Researcher: A tryptophan, flanked by charged and greasy side chains, marks this site on a helix-turn-helix domain-containing protein from Chitinophagaceae.

The target is: MAYTIDLSSDEVSALKRLRRSEKDGKILRRYQCIWMAHEGFPKKEIATTLGINIDTVTDWIKLFNKARLGGLSKLHYEGRRPSALDAIKDLLIKHIREQSIGKLSELQDFLETKHSITVEHSWLSRYCKKNSIALIKRQD

The starting minibinder is: GMTREEQIADLKELRRFQIEITRILIRQLDEDLADPDNTEIARRLYREQRENAIKRGPRVLRIIDRRIRELEQ

This is the structural model for those sequences.
């Protein structure tokens, strides 16, 4: 059976802004759920489309009815688990600056020797990009 | 108050966003699979979730396309 949610025009505009700025796919699914409900899709089709349990669809609709769009953006229980590097992120940035680290291999060595963290080069490269951590560029 | 054409345009945008969400979720799962802090039990779950997202992606677009076709008649 179809279930509809009527978003106000202000809420439609806000939803479109939020989905452009949000980077967490789990939060984006919540926005998509509310958008599909607004378009009149039945809960079963929403659940199938998003790959979630139909009870989860009901829970997100209840969250929206209670806290509107603001409630959907919070990761109350479980977003992604932070990596071990998140705990030492400030030390990592400080080390890069103080030692003028210009190569990922030098950063890998720091992580392994000082923090007992072993990471793949490609994983570390993506972590630094995702977290806006820049190495010290050297003249070639 | 939306016109039928505006409803169709919104559904087409919703369709594009579904593709992007799937792409973002798969990228996040790839990051989780590469994270050295995750247990092997967690990695097995992430691999299963990733396979399901890839398999589901094209198939669920038919749900949205059916609704667009209903409005276009």
């Amino acid at each position: 059976m179809a279930y509809t949610i009527d978003l106000s025009s202000d809420e439609v505009s806000a939803l479109k802004r939020l989905r452009r700025s949000e980077k967490d796919g789990k939060i984006l699914r919540r926005y998509q759920c509310i958008w599909m409900a607004h378009e009149g899709f039945p809960k079963k089709e929403i659940a199938t489309t998003l790959g979630i349990n139909i009870d989860t669809v009901t829970d997100w609709i209840k969250l929206f009815n209670k806290a509107r769009l603001g409630g959907l953006s919070k990761l109350h229980y479980e977003g992604r688990r932070p990596s071990a590097l998140d705990a030492i992120k400030d030390l990592l940035i400080k080390h890069i600056r103080e030692q003028s680290i210009g190569k990922l291999s030098e950063l890998q060595d720091f992580l392994e020797t000082k923090h007992s963290i072993t990471v793949e080069h490609s994983w570390l490269s993506r972590y630094c990009k995702k977290n806006s951590i820049a190495l010290i560029k050297r003249q070639d | 108050g939306m016109t039928r054409e505006e409803q169709i345009a919104d559904l087409k945008e919703l369709r594009r966003f579904q593709i992007e969400i799937t792409r973002i979720l798969i990228r996040q799962l790839d990051e989780d699979l590469a994270d050295p802090d995750n247990t092997e039990i967690a990695r097995r779950l992430y691999r299963e979730q990733r396979e399901n997202a890839i398999k589901r992606g094209p198939r669920v677009l038919r749900i949205i396309d059916r609704r667009i076709r209903e409005l276009e008649q």

How do they meet?

Modeller: The structures and binding effects here are plausible, but all are computed rather than measured. The binder's first helix lies along target L28, Q32, M36 and that tryptophan, W35. Its second helix covers target F41, E45, T48 and T49.

Researcher: Would you expect the binder edits I24E/E31D to help engagement?

Modeller: No, they should hinder it severely. Binder I24 only grazes target K23, G25 and L28, and E31 has no steady partner. The variant cannot be placed reliably, and those sparse contacts don't explain why.

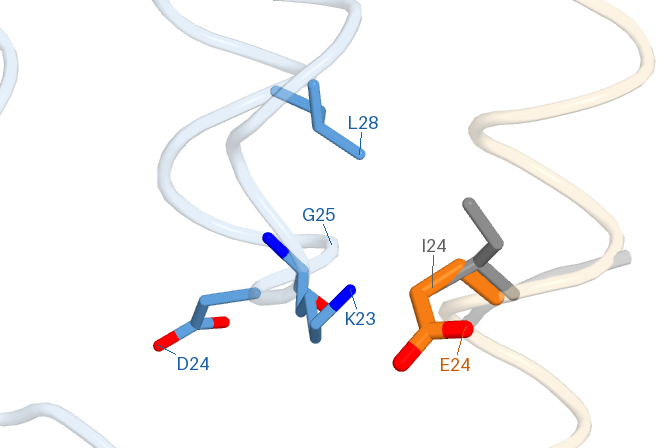
I24E on the parent's pose near target K23, D24, G25 and L28, with old side chains gray, new ones orange and target residues blue. The close-ups each come from a single predicted structure, whose polar contacts are dashed; only those that persist from model to model count as bonds in the text.

Researcher: Is F17R/I63R a poorer binder than the parent sequence?

Modeller: Yes, far poorer by prediction. Binder F17 rests against target R19, L28, Q32 and W35, and I63 against F41, E45 and T48. The arginines keep none of this, and the binder docks differently, with R63 near the like charge of target K44.

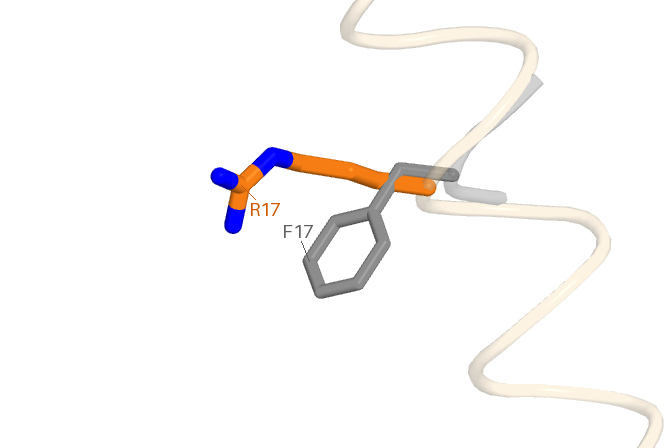
F17R, with the old binder laid onto the new pose and no target residue close enough to draw.

Researcher: Say what A34K/D37H/R66Q does to the interaction.

Modeller: It is predicted to loosen it. Binder positions 34 and 37 make no steady contact before or after. R66Q removes a salt bridge to target E45, the likeliest cause, and the pose shifts.

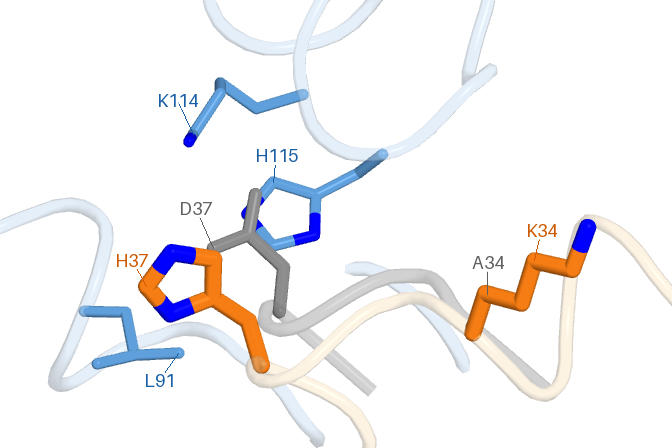
D37H and A34K in the new pose, with target L91, K114 and H115.

Researcher: Would you expect Q18E/E31L/D32G to help?

Modeller: No, it should hinder engagement badly. Binder Q18 hydrogen-bonds to target Q32 and the T49 backbone. Glutamate keeps Q32 and pairs with target R29, but cannot donate to a backbone carbonyl and loses T49. Binder L14 also loses target Q32. The other edited positions have no steady contacts, though glycine may weaken the helix.

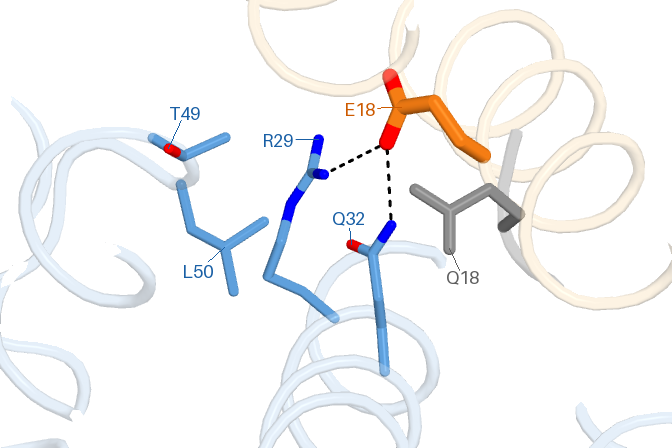
Q18E among target R29, Q32, T49 and L50.

Researcher: Is F17D/Q28E/D32Q a poorer binder than the parent sequence?

Modeller: Yes, much poorer in the model. Binder D17 forms a salt bridge with target R19 but gives up the ring's contacts with L28, Q32 and W35. Binder E28 trades a hydrogen bond to target D24 for likely repulsion, while binder Q32 merely brushes target S105.

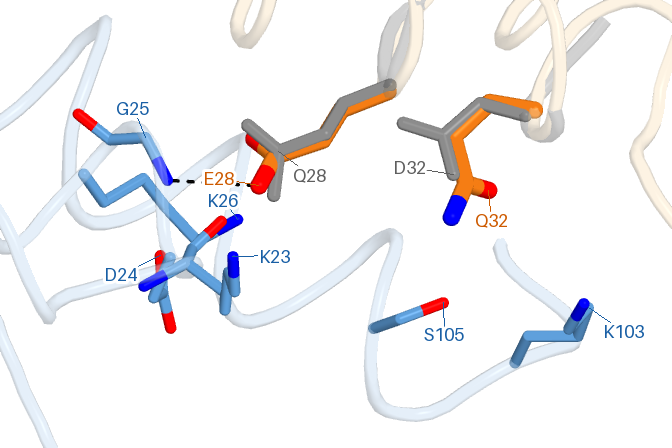
Q28E and D32Q in the new pose, with target D24, G25, K26 and S105.

Researcher: Say what Q7R/V60S does to the interaction.

Modeller: It is predicted to tighten it, so this becomes the parent sequence. Binder position 7, previously free, just reaches target E39 with a complementary charge. The smaller S60 keeps target T49 and leaves T48, which binder R59 now contacts. Either edit could be responsible.

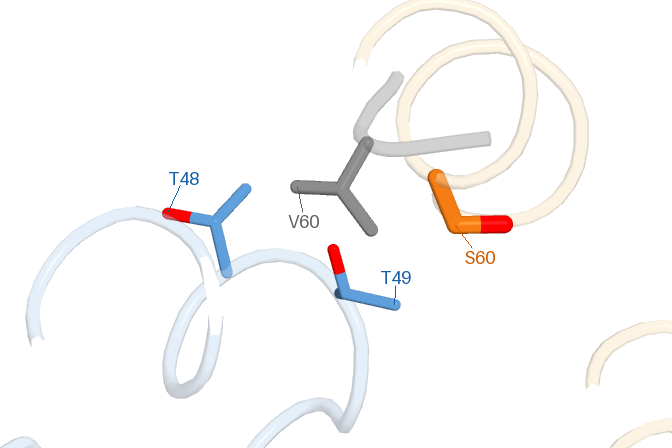
V60S beside target T48 and T49.

Researcher: Would you expect L14Y/I63R to help?

Modeller: No, it should hinder engagement greatly. Binder L14 nestles against target Q32, W35 and M36, where tyrosine may be too bulky, and arginine replaces I63's hydrophobic contact with target F41. No dependable pose emerges.

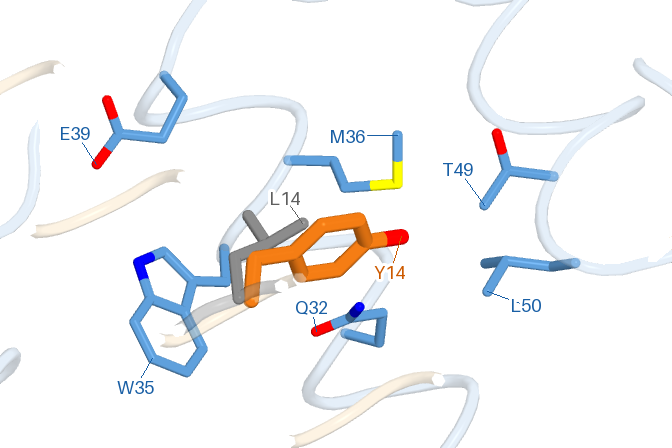
L14Y on the parent's pose, with target Q32, W35, M36 and E39.

Researcher: Is L14Y/Q18Y/I63Q a poorer binder than the parent sequence?

Modeller: Yes, predicted to be far poorer, again without a trustworthy pose. Besides changing both aliphatic residues, it replaces the binder amide that bonds to target Q32 and T49. Crowding by tyrosines on adjacent helical turns is plausible but unproven.

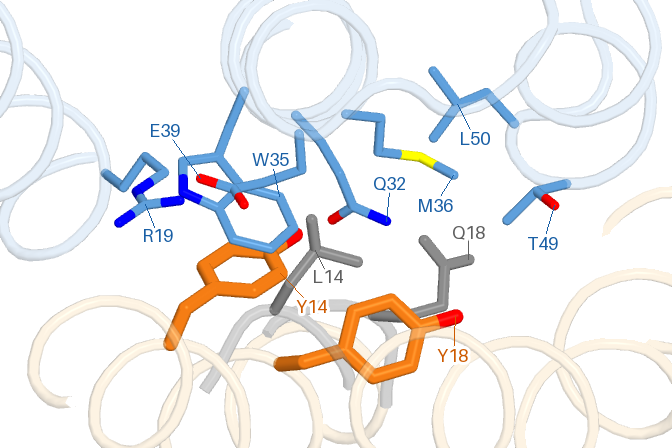
L14Y and Q18Y, with target Q32, W35, M36 and T49.

Researcher: Say what L14M/R16E/Q28E does to the interaction.

Modeller: Nothing notable; the predicted interaction holds, and the parent sequence stays. Binder M14 keeps the backbone hydrogen bond to target Q32, lies against W35 and M36, and extends to E39 and F41. Binder E28 sits near acidic target D24 but gains a salt bridge with K26, perhaps compensating. Position 16 has no steady partner.

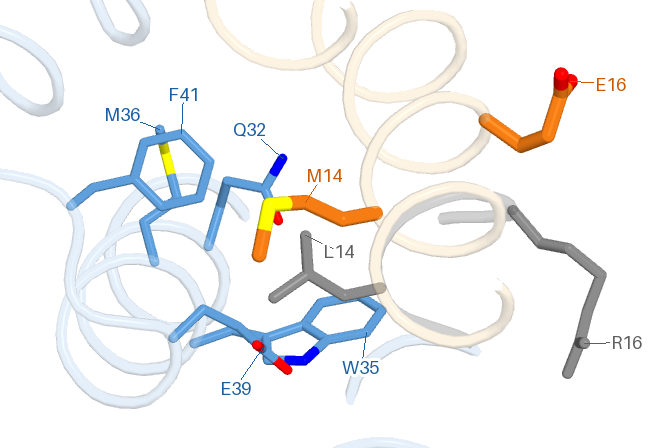
L14M and R16E, with target Q32, W35, M36, E39 and F41.

Researcher: Would you expect L14M/F17A/T39S to help?

Modeller: Yes, it should help, and it becomes the parent sequence. Binder M14 again reaches target E39 and F41. A17 only skims the surface that phenylalanine covered, and S39, like the threonine, stays clear. Binder D10 gains a hydrogen bond to target W35, and D32 a salt bridge to target R80. Removing the ring may let the helix settle, though no variant isolates that edit.

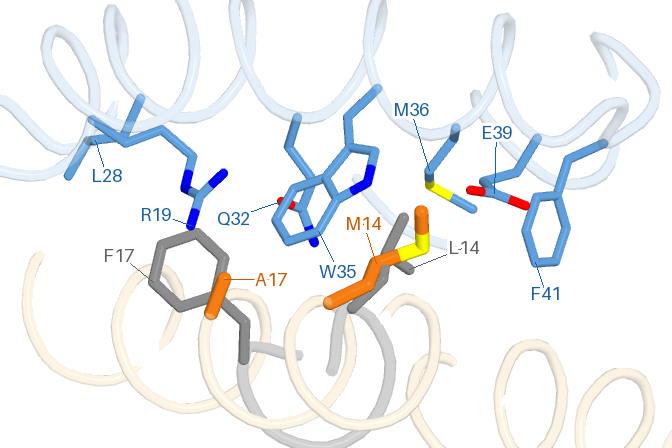
L14M and F17A, with target R19, Q32, W35, M36 and F41.

Researcher: Is E13R/A17V/D35E a poorer binder than the parent sequence?

Modeller: Yes, the prediction is far poorer. Binder E13 forms salt bridges with target K16 and R19, so arginine probably turns attraction into repulsion. Binder V17 gains contact with target L28 and Q32, and E35 with target R126, but binder Q28 loses its hydrogen bonds.

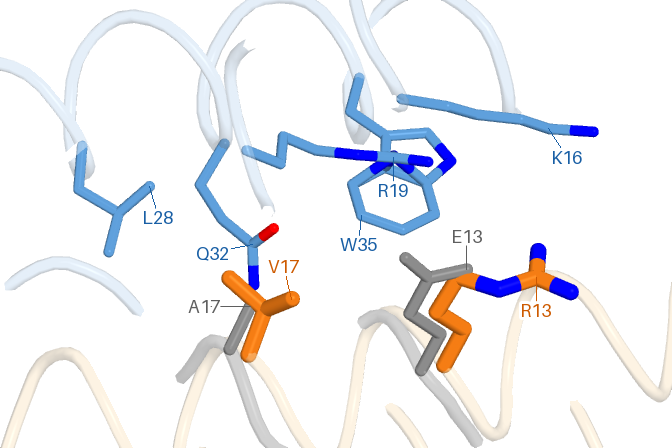
E13R and A17V, with target K16, R19, L28, Q32 and W35.

Researcher: Say what S60V/I63R does to the interaction.

Modeller: It loosens the predicted interaction sharply. Binder position 60 touches target T49 either way. R63 gains a salt bridge with target E45 but abandons F41 and T48; the pose shifts and binder Q18 loses its bond to target T49. Since the starting design accommodates valine, I suspect the lost isoleucine.

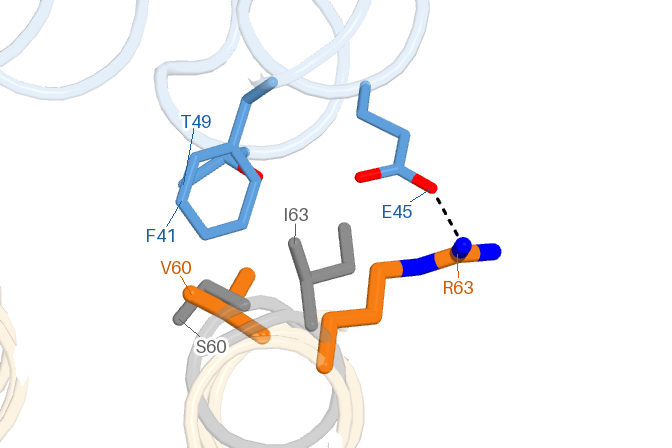
I63R and S60V in the new pose, with target F41, E45 and T49.

Researcher: Would you expect I21K/P36Y/D37H to help?

Modeller: No, it should hinder engagement severely. Binder I21 sits against target L28 and Q32, a patch probably ill suited to charge. The binder docks differently, with K21 at target G40 and F41. Of the edited loop residues, previously free, only H37 even grazes the target.

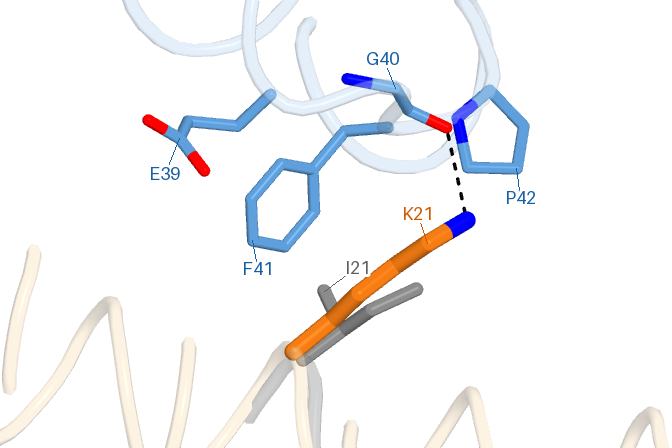
I21K in the new pose, with target E39, G40, F41 and P42.

Researcher: Is Q28M/E31D/R56Q a poorer binder than the parent sequence?

Modeller: Yes, poorer as modelled. Binder M28 still touches target D24 but loses glutamine's hydrogen bonds to D24 and G25. The shorter D31 loses the salt bridge to target R80, as does binder D32. Q56 gives up R56's close contact with target L50 and G51. These losses may add up.

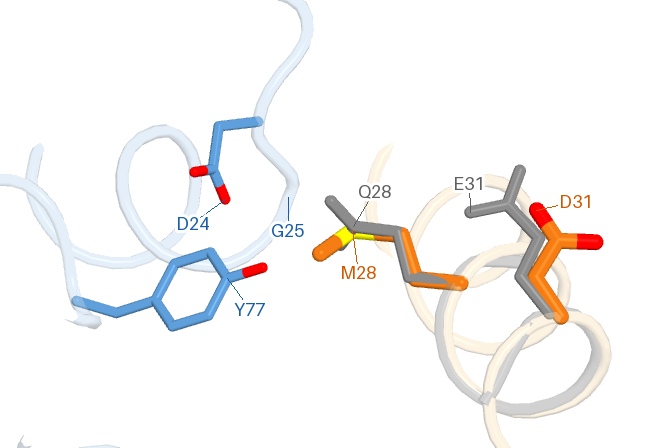
Q28M and E31D in the new pose, with target D24, G25 and Y77.

Researcher: Say what R7E/I24N does to the interaction.

Modeller: Nothing notable; it is predicted to hold, and the parent sequence stays. Binder R7's salt bridge with target E39 gives way to like charges, while N24 meets target L28 more closely than isoleucine does. The pose shifts, and new hydrogen bonds to the target backbone at K23 and T49 may compensate.

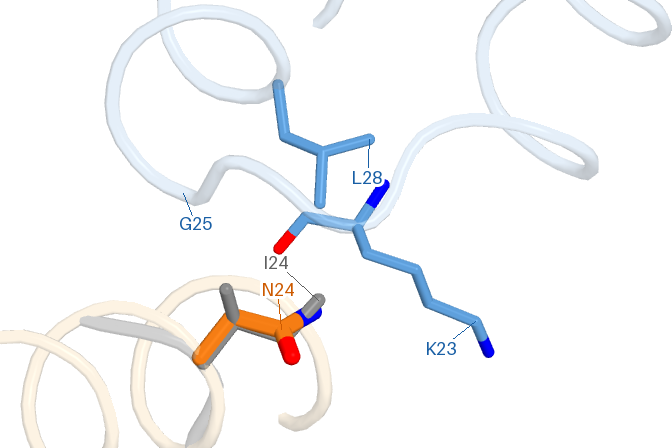
I24N in the new pose, with target K23, G25 and L28.

Researcher: Would you expect M14G/I21K/R56Q to help?

Modeller: No, it should be a major hindrance. Glycine removes the binder side chain lying against target W35, M36 and F41. In a different pose, binder K21 again leaves target L28 and Q32 for G40 and F41, and Q56 meets target E45. The lost hydrophobic contacts probably matter most.

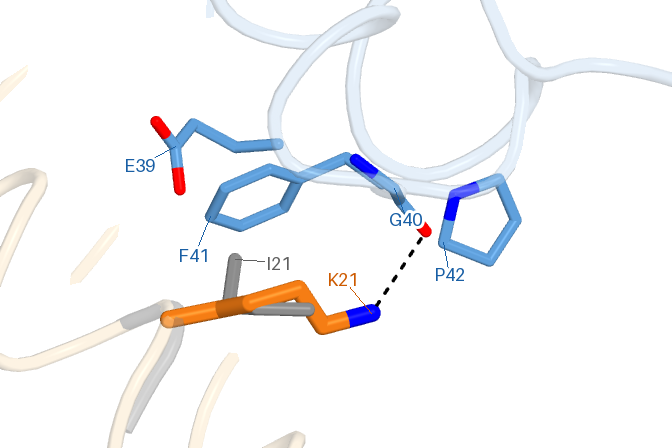
I21K in the new pose, beside target E39, G40, F41 and P42.

Researcher: Is R7E/D32E a poorer binder than the parent sequence?

Modeller: No, predicted to be equivalent, so the parent sequence stays. The pose shifts, and the binder loses the salt bridges from R7 to target E39 and from D32 to target R80. These peripheral pairs seem dispensable, perhaps because water competes for them.

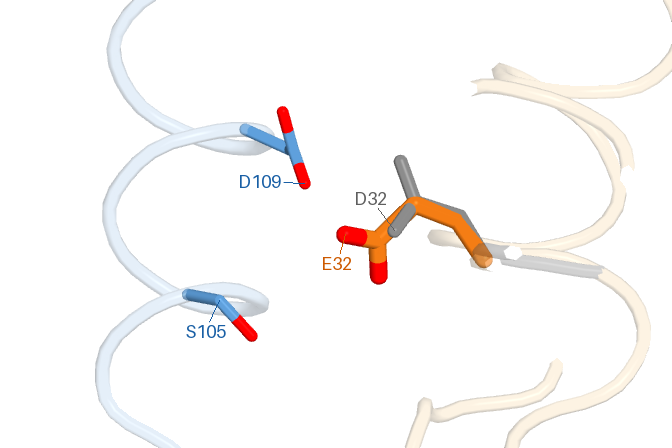
D32E in the new pose, with target S105 and D109.

Researcher: Say what E31L/D35A does to the interaction.

Modeller: Nothing notable in the prediction, and neither edit is kept. Binder L31 gives up the salt bridge to target R80, suggesting that it contributes little. Binder position 35 has no steady contact either way.

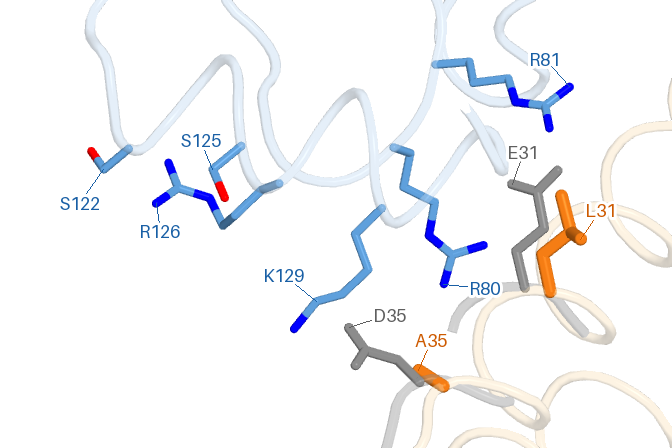
D35A and E31L, with target R80, R81 and R126.

Researcher: Would you expect M14K/D35L/R56L to help?

Modeller: No, it should hinder engagement greatly. Binder K14 keeps none of methionine's contacts, probably because charge suits the surface around target W35 and M36 poorly. The binder docks differently, with L35 against target R20 and L56 moved from target L50 and G51 to E45 and T48.

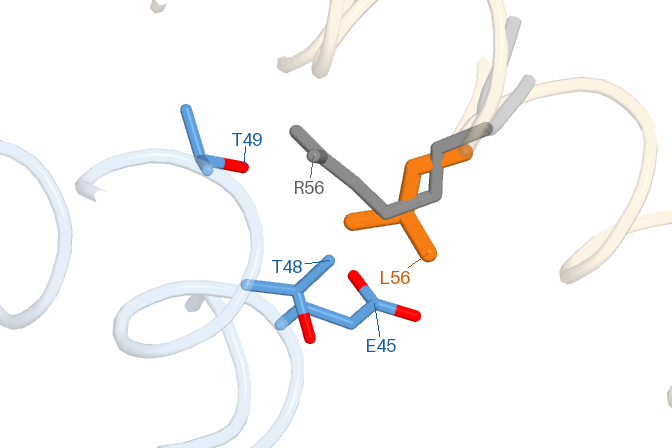
R56L in the new pose, with target E45, T48 and T49.

Researcher: Which design comes out best overall?

Modeller: The one carrying Q7R/L14M/F17A/T39S/V60S, which has a confidently modelled interface and is predicted to bind better than the start.

Its sequence is: GMTREERIADLKEMRRAQIEITRILIRQLDEDLADPDNSEIARRLYREQRENAIKRGPRSLRIIDRRIRELEQ

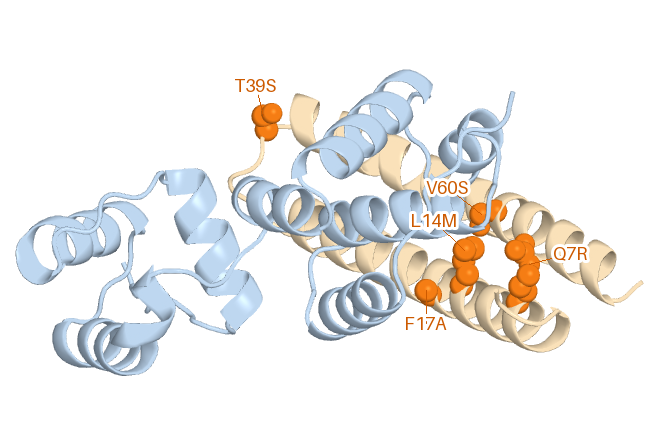
The final complex, target pale blue and binder pale orange, with side chains that differ from the start as orange spheres.

Researcher: What does this target want from a binder?

Modeller: The predictions favor aliphatic side chains at the centre: methionine or leucine at binder position 14 against target W35 and M36, isoleucine at 21 against target L28, and isoleucine at 63 against target F41. Around them, they favor binder E13 facing target K16 and R19, Q18 bonding to target Q32 and T49, and probably R66 pairing with target E45. Small residues at binder positions 17 and 60 accompany the predicted gains, while the salt bridges from 7, 31 and 32 look negotiable.

Because the edits come in groups, these assignments are inferences. They argue against tyrosine or glycine at binder position 14, a positive charge at 13, and charged residues at 14, 17, 21 or 63, even when a new salt bridge is on offer.